# Interface mutations in a nanobody designed against YycN

Target, the putative N-acetyltransferase YycN from Brevibacillus (possibly a single domain): MEIKMASKEDMTFLYEKTPQALQEGTLGYINVDFESIEEPIHKLLEKGAWYLVGKQNEQIVGWVLAGSITEQFTNKELGYIFELYVMPEWRGKGYAKPLMEGAIQRLKEQGYAEIRLNVYVANRAKALYEKLGFQERNVIMSLK

Starting nanobody (VHH): EVQLVESGGGLVQAGGSLRLSCVASGITLDDDFLAWYRQPPGNERDWVATILSTTIRYADSVKGRFTVSRDNAKNTLYLQMNSLEPEDTATYYCWDYDNRIWGQGTLVTVSS

The site is mostly helical, comprising target K8 to P19 and a second stretch from E35 to G48. In the starting model, nanobody F33 and L52 cover target M11 and Y15, CDR1 aspartates pair with target K8, and framework residues face target H42, K43 and E46.

All structures and binding changes here are computed, and none is measured experimentally. Numbering is sequential along each chain and follows no antibody scheme. Mutations are always in the nanobody, and each candidate is compared with the incumbent, the best design up to that point.

## L52P/T55S

L52P/T55S is computed to be strongly unfavorable, and the candidate has no reliable pose. In CDR2, L52 rests on target M11, T12 and Y15, while T55 touches Y15 and hydrogen-bonds to E16. Both replacements offer less nonpolar surface, and proline may also distort the loop.

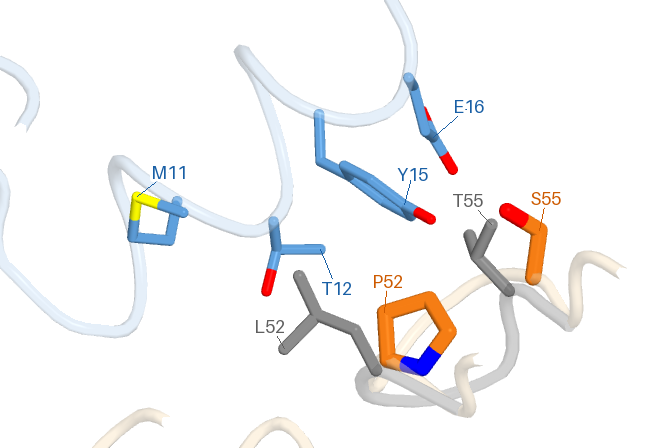
L52P/T55S overlaid on the incumbent's pose near target M11, T12, Y15 and E16, with old side chains gray, new ones orange and target residues blue. Dashes in these pictures mark polar contacts in a single prediction; some don't hold up in repeat predictions, and the text doesn't count them.

## F33L/L52V

With F33L/L52V, computed binding drops sharply and the nanobody's placement becomes uncertain. F33, in CDR1, lies against target M11, Y15 and L45, sharing much of that patch with L52. Both new residues remain hydrophobic but are smaller, which suggests that the patch needs adequate bulk too.

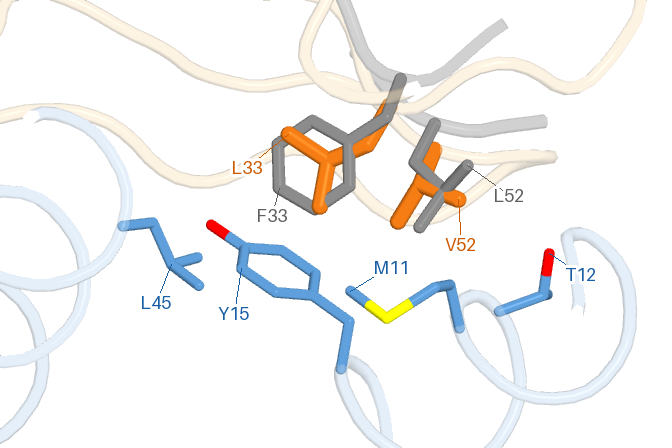
F33L/L52V with target M11, T12, Y15 and L45.

## D31S/F33Q/R100V

The calculation heavily disfavors D31S/F33Q/R100V and settles on no dependable binding mode. Serine cannot form the salt bridge that D31 makes with target K8, and glutamine puts a polar amide at the hydrophobic contact of F33. R100, in CDR3, only grazes target G48, making the CDR1 mutations likelier causes.

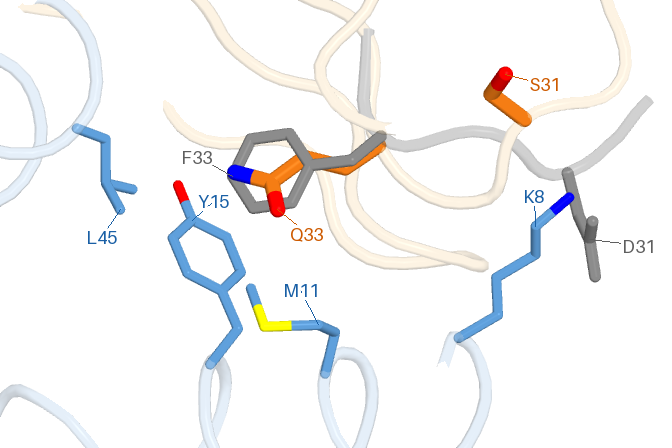
D31S and F33Q superposed on the incumbent's pose beside target K8, M11, Y15 and L45.

## T55F/R57L

T55F/R57L makes the modelled interaction much weaker, leaving the pose unresolved. R57, in CDR2, hydrogen-bonds to the backbone of target Y15 and E16, lies along Y15 and P19, and pairs with E38. Leucine can reproduce none of the polar contacts, and phenylalanine lacks the hydroxyl with which T55 engages target E16.

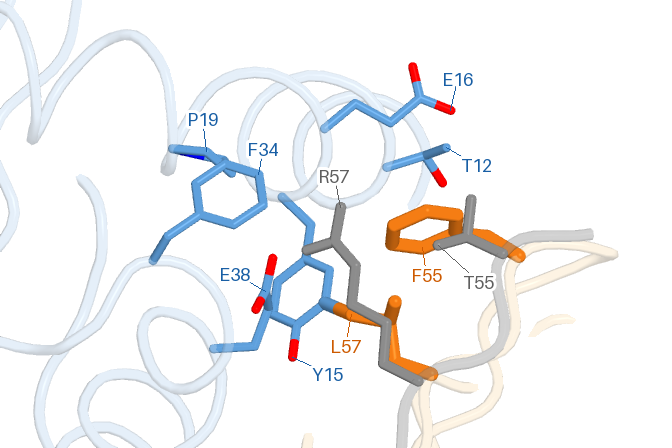
T55F/R57L with target T12, Y15, E16, P19, F34 and E38.

## D32P/R100H

For D32P/R100H, computed binding rises substantially, and this candidate becomes the incumbent. P32 merely brushes target K8, where D32 formed a salt bridge, and H100 has no consistent partner. Nanobody D31 trades its own K8 salt bridge for a backbone hydrogen bond. T50 gains packing on target H42, F33 loses target Y15 and L45, and nanobody D46 comes close to the like-charged target E39.

These contacts do not readily explain the gain, although they show that the CDR1 salt bridges are dispensable.

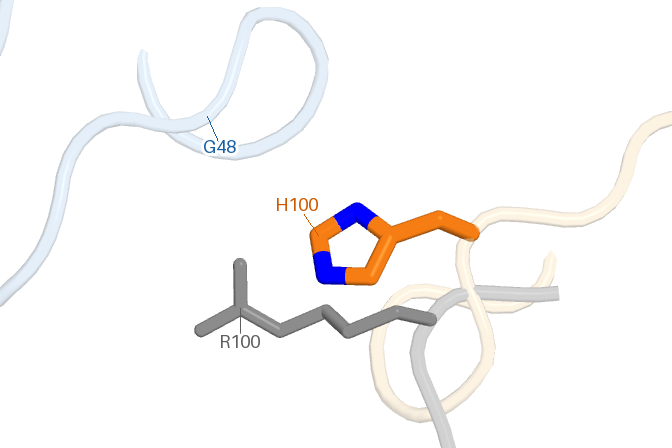
R100H with target G48.

## R57T/Y97N

R57T/Y97N is strongly disfavored by the calculation, with no trustworthy pose. In the new incumbent, Y97 of CDR3 covers target L45 and E46 and hydrogen-bonds to the H42 backbone, while R57 still reaches the target Y15 backbone and E38. Threonine and asparagine are polar but probably too short to take over these roles.

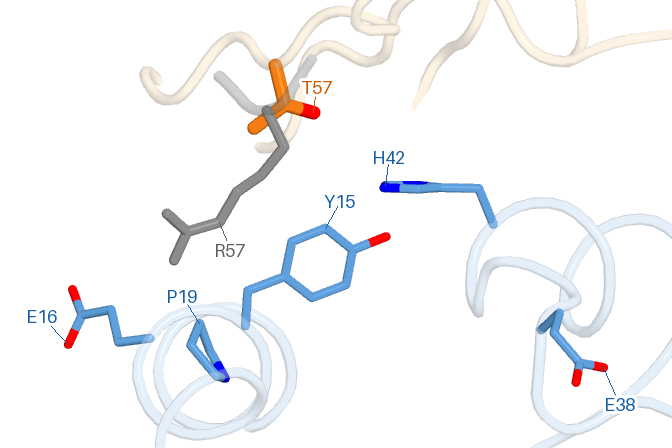
R57T with target Y15, E16, P19, E38 and H42.

## S53A/H100R

The modelled interaction gets stronger with S53A/H100R, and both mutations are carried forward. Position 53, in CDR2, scarcely meets target T12 as either residue. Unlike the histidine, the restored R100 hydrogen-bonds to the backbone of target L45 and E46. Arginine's long hydrogen-bond donor suits carbonyls near a helix end and plausibly accounts for the gain, though it is not tested alone.

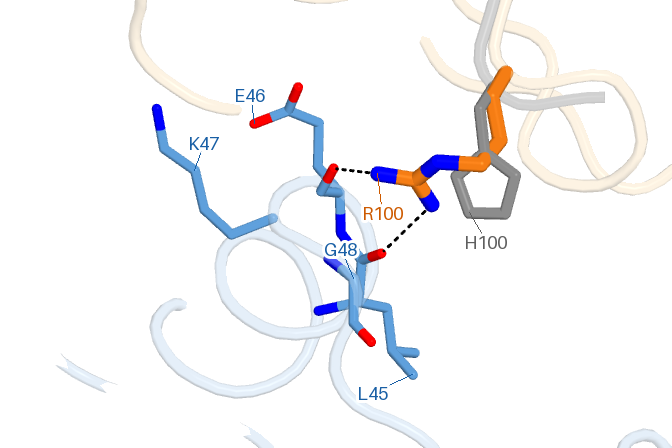
H100R with target L45, E46, K47 and G48.

## D31G/P32L/T55I

D31G/P32L/T55I is computed to be favorable and becomes the incumbent. G31 keeps the backbone hydrogen bond to target K8, which needs no side chain, and L32 is as marginal there as proline. I55 extends the packing of T55 from target Y15 to E16.

F33 also regains target Y15 and L45, and nanobody E44 pairs with target K43, while the T50 hydrogen bond to target H42 and the R57 salt bridge to target E38 disappear. Fuller nonpolar coverage may outweigh those losses, but no single mutation can be credited.

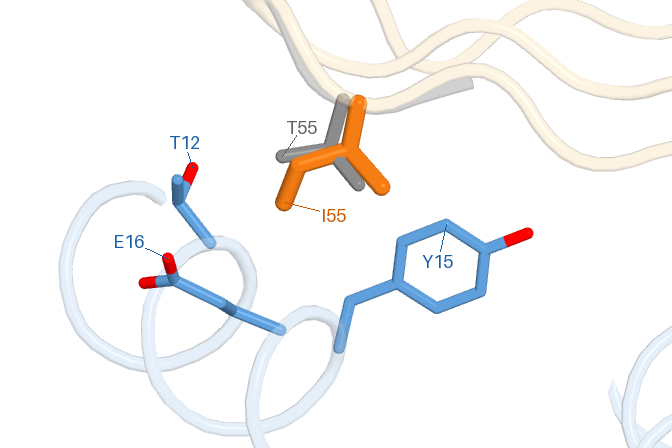
T55I with target T12, Y15 and E16.

## R57Y/Y97P

Computed binding falls steeply for R57Y/Y97P, and the nanobody cannot be placed with confidence. Tyrosine may be too rigid to follow R57 along target Y15 and P19 and retain its hydrogen bond. Proline removes both the aromatic ring and the hydroxyl that Y97 presents to target H42, L45 and E46.

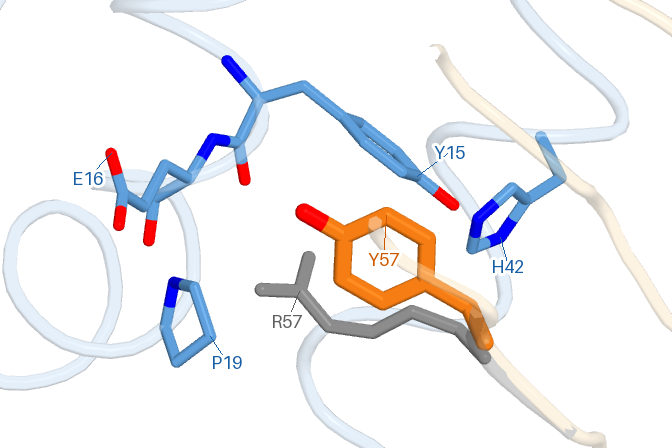
R57Y laid onto the incumbent's pose near target Y15, E16, P19 and H42.

## L52I/R57G/D98S

L52I/R57G/D98S is computed to be highly unfavorable and yields no convincing complex. Glycine deletes the side chain that lies on target Y15 and P19, serine removes the salt bridge from CDR3 residue D98 to target K8, and isoleucine reshapes the contact over target M11 and T12. Their separate effects cannot be distinguished.

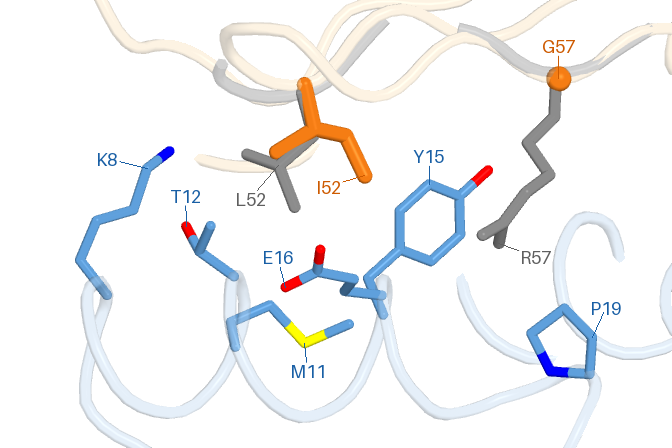
L52I and R57G overlaid on the incumbent's pose beside target K8, M11, T12, Y15, E16 and P19.

## L32Y/F33L/I55L

Under L32Y/F33L/I55L, the modelled interaction weakens markedly. Y32 gains packing on target K8 and L55 preserves the contacts of I55, but L33 only skims target M11, Y15 and L45. L52 also loses target M11, and nanobody E44 and R45 release target K43, although R57 recovers its salt bridge to target E38. A loosened hydrophobic center is a likely cause.

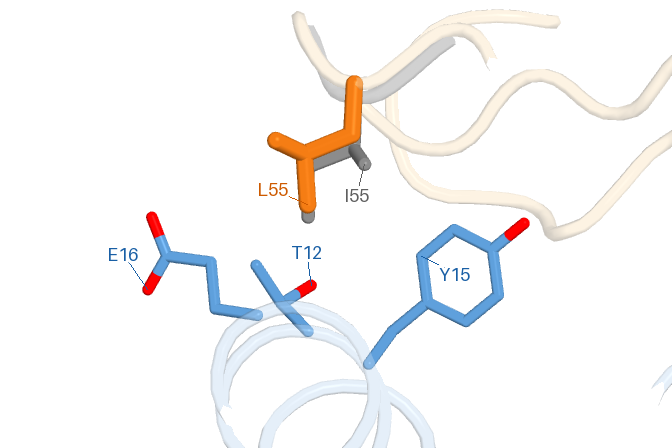
I55L with target T12, Y15 and E16.

## L52W/R100K

The calculation disfavors L52W/R100K by a wide margin, and the pose is indeterminate. Tryptophan may be too large for the space L52 occupies against target M11, T12 and Y15. Lysine keeps the charge of R100 but lacks its forked guanidinium group, which suits the target backbone at L45 and E46.

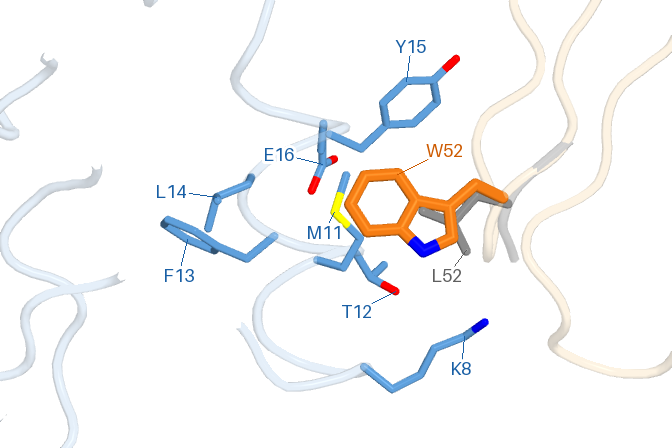
L52W superposed on the incumbent's pose among target K8, M11, T12, F13, L14, Y15 and E16.

## F33L/L52I

F33L/L52I lowers computed binding considerably. I52 reaches the same target residues as leucine, whereas L33 holds Y15 but loses M11 and L45. Y97 also gives up its hydrogen bond to target H42 and its packing on E46. New contacts from T50, R57 and W95, to target H42, E38 and L45 respectively, do not compensate. The pattern again points to the missing phenylalanine ring.

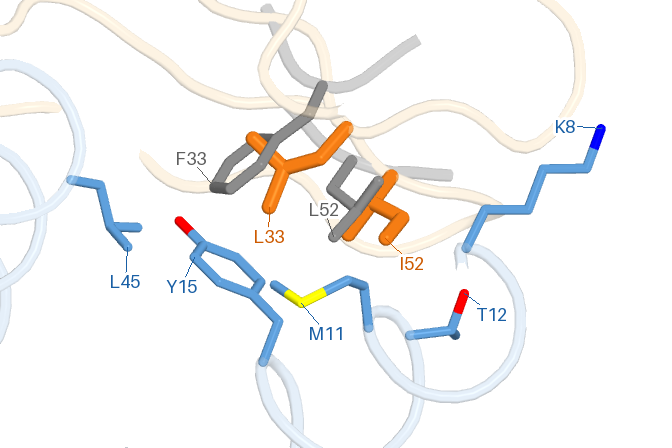
F33L/L52I with target K8, M11, T12, Y15 and L45.

## L52D/D98Y

With L52D/D98Y, the modelled interaction is far weaker and no credible pose emerges. Aspartate brings a charge to the largely nonpolar surface around target M11 and Y15, where shedding water would probably be costly. Tyrosine cannot replace the ionic pairing of D98 with target K8.

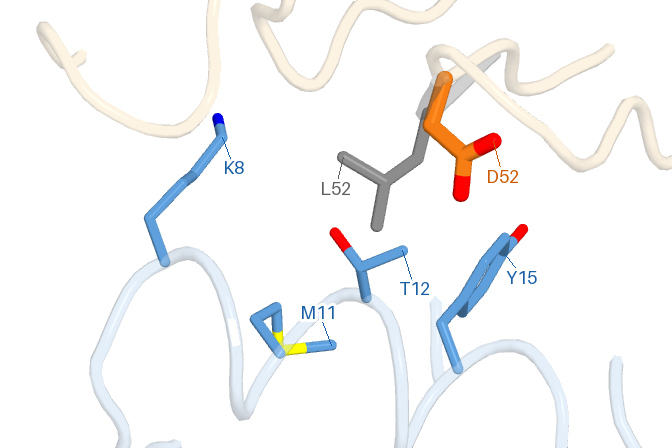
L52D laid onto the incumbent's pose near target K8, M11, T12 and Y15.

## L52V/Y97W

L52V/Y97W is computed to be very unfavorable. The shorter V52 retains target T12 and Y15 but misses M11. W97 lies on M11 instead, abandoning the contacts of tyrosine with target H42, L45 and E46. R100 loses its hydrogen bond to target L45, and nanobody D46 its salt bridge to target K43. W95 picks up target L45, and T50 and R57 regain polar contacts, apparently without making up for the displaced CDR3 contacts.

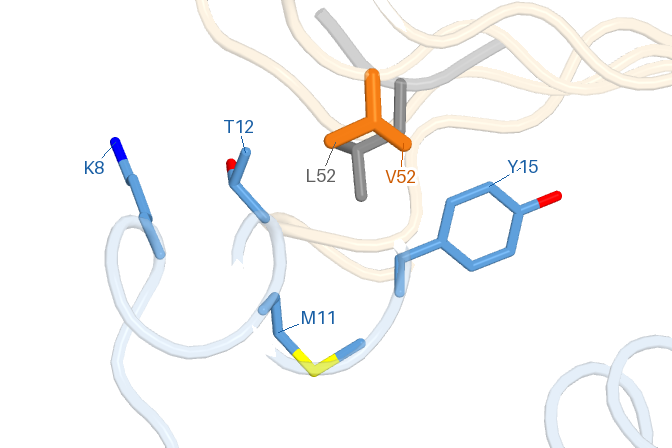
L52V with target K8, M11, T12 and Y15.

## F33E/Y97N

Computed binding goes down sharply with F33E/Y97N, and the binding mode is uncertain. Both aromatic side chains that meet target L45 are removed. Glutamate is a poor chemical match for target M11, Y15 and L45, and asparagine probably cannot span target H42 to E46 as tyrosine does.

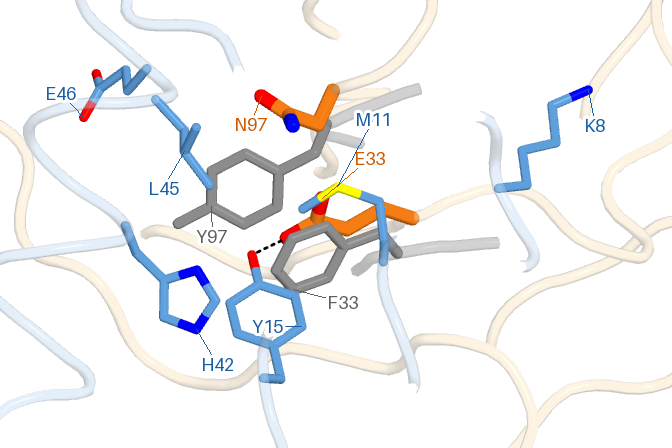
F33E/Y97N with target K8, M11, Y15, H42, L45 and E46.

## The resulting design and what YycN favors

The best design overall is the incumbent established by D31G/P32L/T55I: EVQLVESGGGLVQAGGSLRLSCVASGITLDGLFLAWYRQPPGNERDWVATILATIIRYADSVKGRFTVSRDNAKNTLYLQMNSLEPEDTATYYCWDYDNRIWGQGTLVTVSS

It differs from the start by D31G/D32L/S53A/T55I, with R100 changed and then restored. Its predicted binding is much stronger than that of the starting nanobody, and its interface is modelled with confidence.

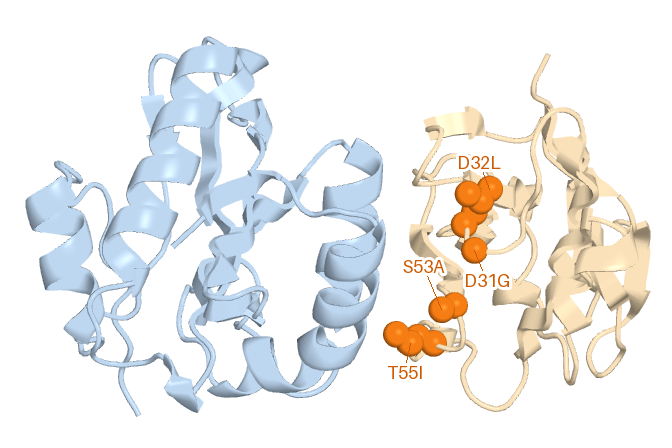
The whole final complex, with the target pale blue, the nanobody pale orange and side chains that differ from the start as orange spheres.

The predictions favor a closely fitted hydrophobic cover over target M11, T12, Y15 and L45: an aromatic F33 and a leucine at 52, with I55 tolerated or helpful at the edge by target E16. Around this center they favor long side chains that hydrogen-bond to the target backbone, namely R57 at Y15, Y97 at H42, and R100 at L45 and E46.

Target K8 is served by a salt bridge from D98 and by the backbone of G31, so positions 31 and 32 need not be acidic. The unmutated framework completes the interface, with Y37, W47 and W102 against target E39, H42 and E46, and acidic E44 and D46 paired with target K43.

The calculations argue against smaller or polar residues at 33, a change of size, branching or charge at 52, and replacement of R57, Y97 or D98. Recovering the salt bridge to target E38 does not offset lost packing in these models. Because every candidate combines mutations, these preferences are inferred from recurring patterns, and no individual substitution is isolated.